Biochemist: The target is a putative transcriptional regulator: MEIRTATEIGKCLSNQTRMQILEWLKEPEKNFPPHETLEHFNDGVCVTYIQEKAGLSQSTISTYLTNMEKCGLLISTRHGKWSYLKRNEEVIKQFTDFIS

The starting nanobody, numbered sequentially along its chain, is: EVQLVESGGGVVQPGGSLRLSCAASGFAISSARNYWYRQAAGIERELIASIDRRGRIWYVDSVKGRFTISRDNSENTMYLQMNSLRAEDTGLYYCASFETDDDDDDIKDSYWGQGTLVTVSS

This is the structural model for those sequences.
Amino acid sequence: MEIRTATEIGKCLSNQTRMQILEWLKEPEKNFPPHETLEHFNDGVCVTYIQEKAGLSQSTISTYLTNMEKCGLLISTRHGKWSYLKRNEEVIKQFTDFIS
Amino acid sequence: EVQLVESGGGVVQPGGSLRLSCAASGFAISSARNYWYRQAAGIERELIASIDRRGRIWYVDSVKGRFTISRDNSENTMYLQMNSLRAEDTGLYYCASFETDDDDDDIKDSYWGQGTLVTVSS
Repeated sequence: MEIRTATEIGKCLSNQTRMQILEWLKEPEKNFPPHETLEHFNDGVCVTYIQEKAGLSQSTISTYLTNMEKCGLLISTRHGKWSYLKRNEEVIKQFTDFIS
Repeated sequence: EVQLVESGGGVVQPGGSLRLSCAASGFAISSARNYWYRQAAGIERELIASIDRRGRIWYVDSVKGRFTISRDNSENTMYLQMNSLRAEDTGLYYCASFETDDDDDDIKDSYWGQGTLVTVSS
């Protein structure tokens, strides 16, 4: 991992809510209500469920999740009209190895 | 005008019970995912219970087995029955409703109550 990439991840993680979203996504079945449309978490958690758990505005959460995906921390998968987000464990490991 | 109004908060001893109500007006509570949150002093708001449009229920582990969420569509009201209350349950309790379309993933609207205070002290 290059230093520039690690810097962008660090900027993304400098927010308590973005860090909390990563923590929640470690155990989706524990941390989220079941989806109404896609009844498993194999491809992550629906964006609206993350918003509802955070209890923040749609615009704030959308910005946060877009930033986390762009910096490589999250992987987005689309099922029908819905986007699902999960941790990018490879990138997270590369980042922790870089700073350790 | 859309409103959510919480009631039923108060002071209770450890081991006691309270029943919170969340009365909705201006939309049908059955058309939304409905949530209870709590916020203790100095802590971020925590989602503790939900009931979805299909009636499926979720609880955070710390309240599971002690709290029961329910919904009465004819009264357009959601409830939280809180049993075996502990000091750590003290906080401001909010209800929220998230309205979505039947066949669209767009978030339409979110509605929040003002909160009702629950104090558990001996």

Structural biologist: All structures and outcomes here are computed predictions, so real binding may differ.

Biochemist: What does Y35R+R56N do?

Structural biologist: The pair is predicted to weaken binding. In the binder's CDR1, Tyr35 hydrogen-bonds to target Glu52, and arginine makes a salt bridge there instead. In CDR2, binder Arg56 rests against target Pro34, hydrogen-bonds to the His35 backbone and pairs with Glu39, whereas the shorter, neutral asparagine holds none of these. New contacts elsewhere with target Pro33 and Lys30 apparently do not compensate. Either swap could be responsible.

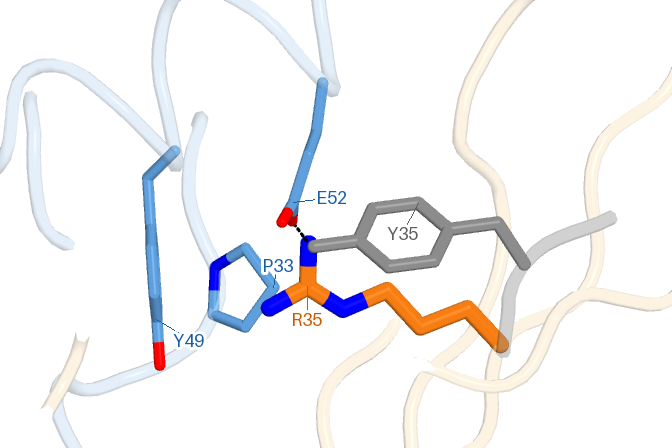
Y35R beside target Pro33, Tyr49 and Glu52, with the old side chain gray, the new one orange and target residues blue. Dashes in these pictures mark polar contacts in a single prediction; the text counts only contacts that most of the models share.

Biochemist: And D105N, in CDR3?

Structural biologist: The prediction is essentially unchanged, so the starting design remains our reference. Binder Asp105 only grazes target Thr48 and Trp82. Asparagine drops the charge and settles against target Cys46 and Trp82, but the closer contact brings no evident benefit.

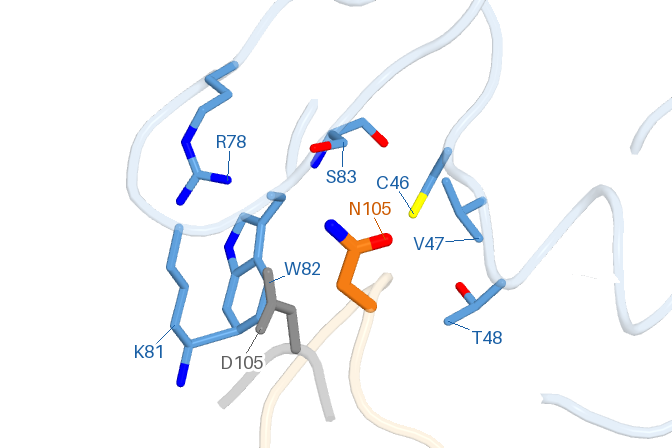
D105N with target Cys46, Thr48 and Trp82.

Biochemist: What about a large aromatic next door, D104W?

Structural biologist: The calculation rates it about level with the reference. Binder Asp104 brushes target Lys81 and Trp82, while tryptophan lies against Thr37 and Trp82. Binder Arg54 also gains contact with target Glu36. The added packing gives no clear advantage, and the swap is not kept.

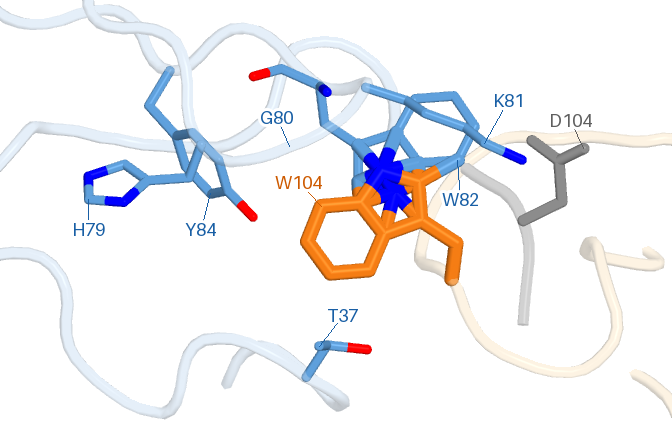
D104W near target Thr37, Lys81 and Trp82, with the old binder laid onto the new pose.

Biochemist: How does D52H fare?

Structural biologist: It is strongly disfavored by the calculation. Binder Asp52, in CDR2, sits against target Glu36. Two neighboring negative charges look like a flaw, yet with histidine the model cannot place the binder reliably. The larger ring may not fit, or aspartate may help organize the arginine-rich loop around it.

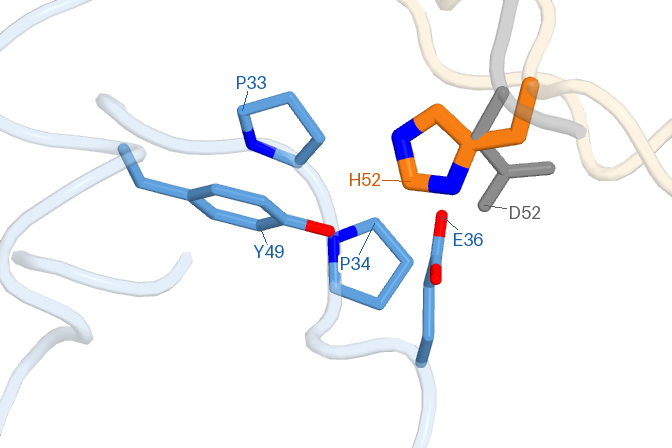
D52H with target Pro33, Pro34, Glu36 and Tyr49.

Biochemist: What happens with I57T+D109A?

Structural biologist: This variant is predicted to strengthen binding and becomes the reference. Neither binder position, 57 in CDR2 or 109 in CDR3, touches the target consistently before or after, so the contacts do not explain the gain. An effect on loop shape or overall charge is possible, and neither swap can be credited alone.

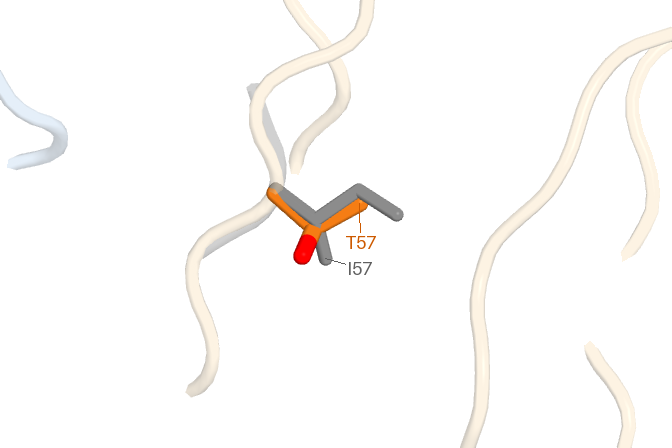
I57T, with no target residue close enough to be drawn.

Biochemist: With those two in place, what does R53N do?

Structural biologist: It makes the design far less likely to bind, by the model. Binder Arg53 holds target Glu36 through a salt bridge, packing and a hydrogen bond from its own backbone. With asparagine, no dependable arrangement of the complex emerges. Asparagine still has that backbone group, which suggests that arginine's charge and reach are what matter.

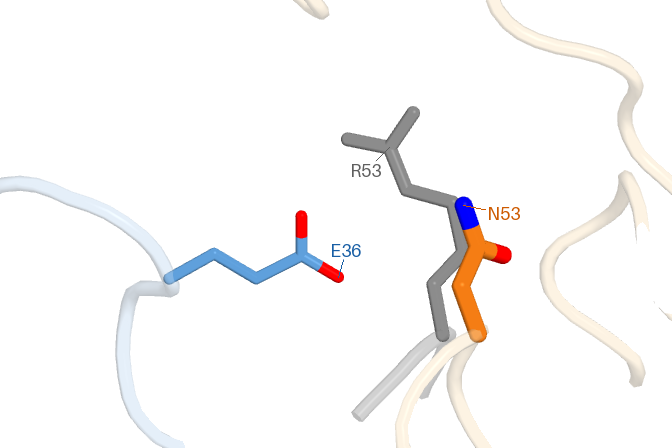
R53N beside target Glu36.

Biochemist: And R54H, one residue along?

Structural biologist: That swap is disfavored by the calculation. Binder Arg54 lies against target Glu36, hydrogen-bonds to its backbone and forms a salt bridge with Glu39. Histidine keeps only the packing. Being shorter and mostly uncharged, it is probably a poorer partner for this acidic target loop.

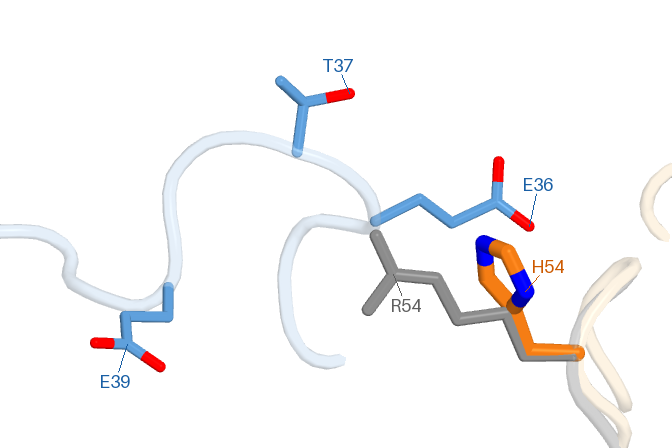
R54H with target Glu36, Thr37 and Glu39.

Biochemist: What comes of D52S+R54K?

Structural biologist: Binding is predicted to weaken greatly. In the reference, binder Asp52 and Arg54 both touch target Glu36, and the arginine also reaches Glu39. With serine and lysine, the binder's placement becomes uncertain. Keeping a positive charge at 54 while removing the negative one at 52 is thus not enough, though the two effects cannot be separated.

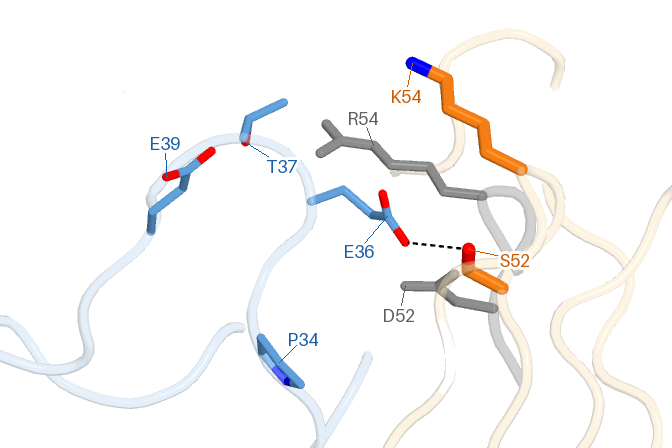
D52S+R54K with target Pro34, Glu36, Thr37 and Glu39.

Biochemist: What does Y35R do by itself on this reference?

Structural biologist: The calculation strongly disfavors it. Binder Tyr35 both packs against target Glu52 and hydrogen-bonds to it, while arginine offers just a salt bridge. Elsewhere, binder Asp105 picks up target Thr37, and binder Ile107 loses target Gln51. Since binder Arg33 already pairs with that glutamate in the starting design, another arginine may add little while sacrificing the fit of the ring.

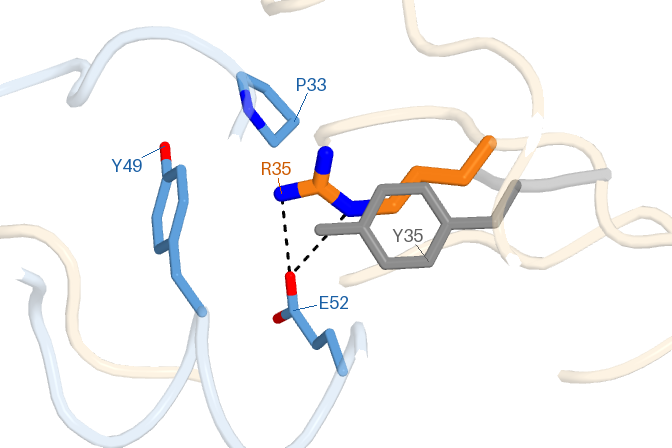
Y35R with target Pro33, Tyr49 and Glu52.

Biochemist: How about the charge reversal R53E?

Structural biologist: By the model, this variant is much less likely to bind. The binder loses the arginine that pairs with target Glu36, and no convincing complex is predicted. Glutamate would plausibly repel that residue, but neutral asparagine also fares badly, so losing arginine may be explanation enough.

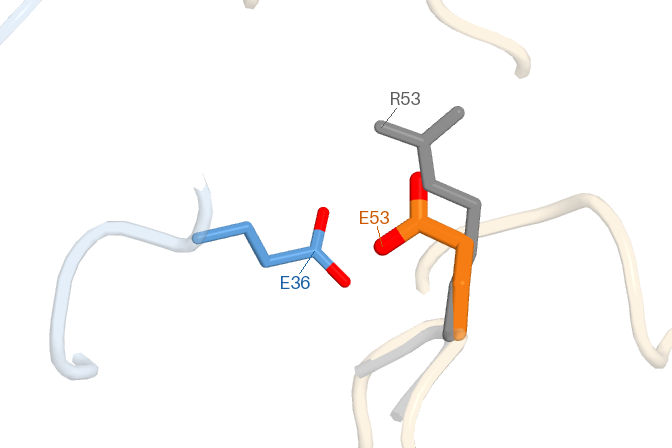
R53E beside target Glu36, with the variant laid onto the earlier design's pose.

Biochemist: Back in CDR3, what about D104I?

Structural biologist: Predicted binding stays about the same, and the reference stands. In this reference, binder Asp104 hydrogen-bonds to target Tyr49 and the backbone of Glu36 and Thr37, but sits close to the negative charge of Glu36. Isoleucine only skims target Glu36 and Thr37. Lost hydrogen bonds and relieved repulsion may roughly cancel.

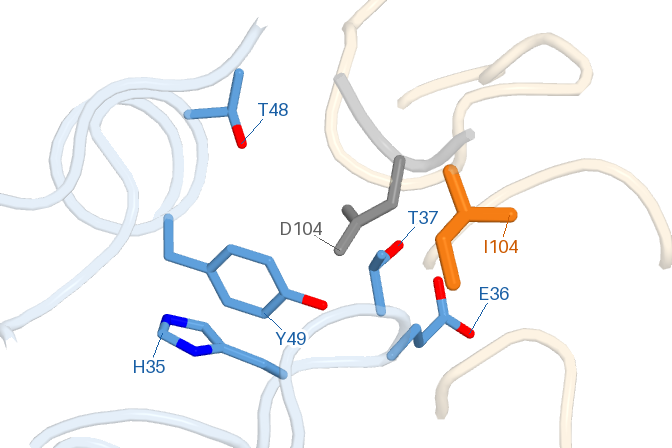
D104I with target Glu36, Thr37 and Tyr49.

Biochemist: And D105G?

Structural biologist: It is favored by the calculation and joins the reference. Binder Asp105 leans on target Trp82, whereas glycine makes only glancing contact with Cys46, Thr48 and Trp82. Its neighbors engage more: the backbone of binder Asp102 hydrogen-bonds to target Thr37, and binder Asp104 reaches target Cys46 and the Leu38 backbone, although binder Ile107 loses target Gln51. Because asparagine made no difference here earlier, glycine's small size or flexibility may matter more than removing the charge.

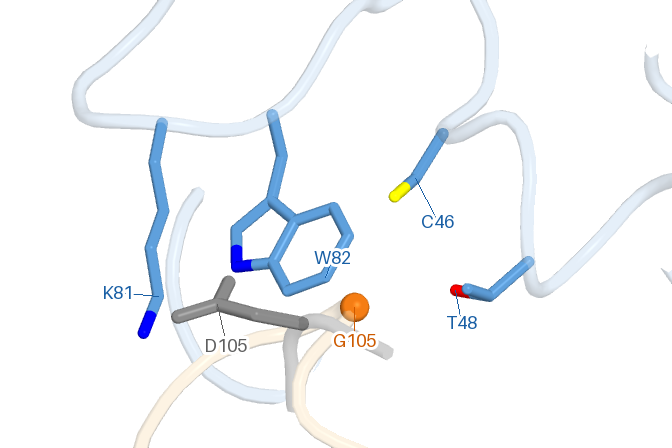
D105G with target Cys46, Thr48, Lys81 and Trp82.

Biochemist: What is the effect of W58L?

Structural biologist: It is predicted to weaken binding. Binder Trp58, in CDR2, covers target Asn31, Phe32 and Pro33 and hydrogen-bonds to the Lys30 backbone. Leucine touches the same patch but cannot supply that bond. Binder Asp52 and Arg53 also lose contacts with target Glu36, so the broad indole ring may help seat the whole loop.

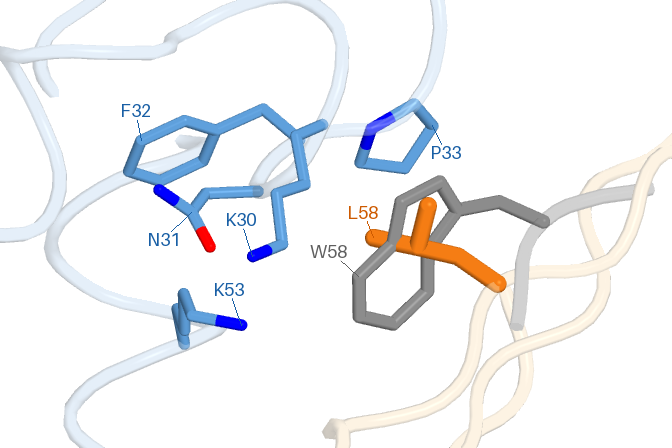
W58L with target Lys30, Asn31, Phe32 and Pro33.

Biochemist: And methionine there, W58M?

Structural biologist: That is heavily disfavored by the calculation. Methionine likewise keeps the packing and loses the bond to target Lys30. Binder Arg33, Asp52 and Arg53 each give up a contact with target Glu36, and new CDR3 contacts apparently cannot make up for it. Both replacements suggest that hydrophobicity alone is insufficient at position 58.

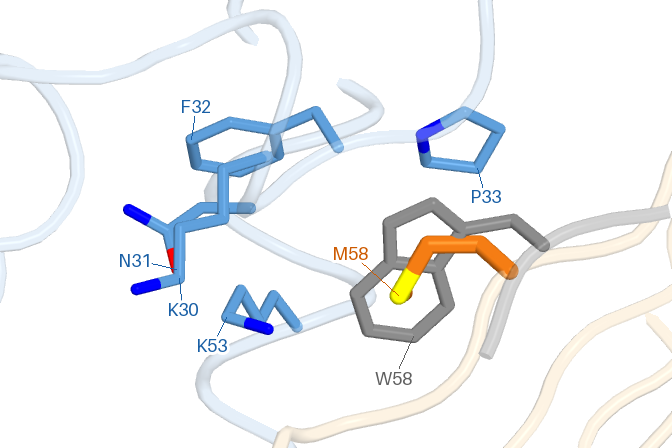
W58M with target Lys30, Asn31, Phe32 and Pro33.

Biochemist: How does D104T compare?

Structural biologist: It is predicted to strengthen binding greatly and becomes the reference. Binder Asp104 by now nestles against target His35, Thr37, Cys46, Tyr49 and Tyr84, with hydrogen bonds that include the target backbone from Glu36 to Leu38. Threonine gives this up and merely brushes target Lys81. Meanwhile, binder Arg33 gains a hydrogen bond to target Thr48, and binder Thr100 and Asp102 replace Asp103 against target Trp82. The benefit may come from a rearranged CDR3, since threonine itself contributes so little contact.

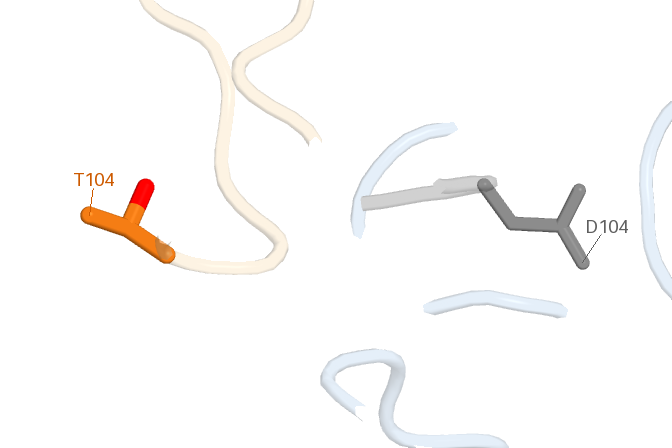
D104T, with the old binder laid onto the new pose and no target residue close enough to be drawn.

Biochemist: What does T104Q do from there?

Structural biologist: The model makes it far less likely to bind. Where binder Thr104 grazes target Lys81, glutamine hydrogen-bonds through its backbone to target Trp82. However, binder Arg33 loses its bond to target Thr48, and binder Thr100 leaves target Trp82. Both contacts arrived with threonine, which supports the idea that position 104 acts through the shape of the loop.

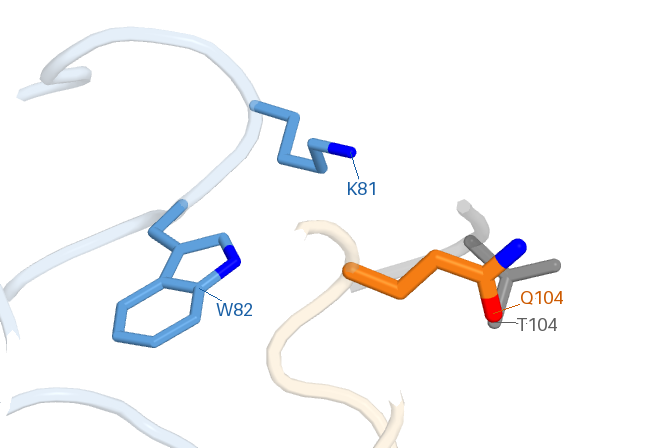
T104Q near target Lys81 and Trp82, with the old binder laid onto the new pose.

Biochemist: Which design comes out best overall?

Structural biologist: The one carrying I57T+D104T+D105G+D109A, which the calculation strongly favors over the start and models with a confident interface: EVQLVESGGGVVQPGGSLRLSCAASGFAISSARNYWYRQAAGIERELIASIDRRGRTWYVDSVKGRFTISRDNSENTMYLQMNSLRAEDTGLYYCASFETDDDTGDIKASYWGQGTLVTVSS

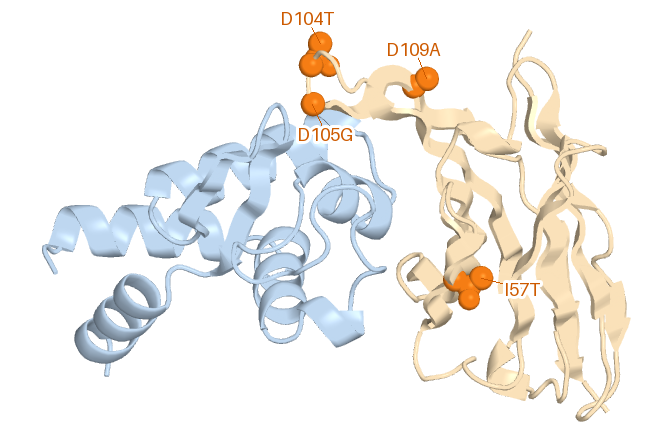
The final complex, with the target pale blue, the binder pale orange and side chains that differ from the start as orange spheres.

Biochemist: So what does this target want from a binder?

Structural biologist: The predictions favor arginines facing its acidic loop, with binder Arg53 on target Glu36 and binder Arg54 on target Glu39, and they favor keeping binder Asp52 despite its charge. They also prefer aromatics that both pack and hydrogen-bond: binder Tyr35 on target Glu52, and binder Trp58 along target Lys30 to Pro33. Binder Arg33 bridges target Glu36 and Glu52, and binder Tyr37, Arg56, Phe98 and Ile107 extend the modelled interface, though no variant isolates their contributions.

In CDR3, the predictions favor threonine at 104 and glycine at 105, probably for how they position their neighbors. Binder Thr57 and Ala109 are supported only as a pair. What the calculation discourages is shortening the CDR2 arginines, replacing Tyr35 or Trp58 with nonaromatic side chains, and putting glutamine at 104, even where such a swap adds a salt bridge or hydrogen bond of its own.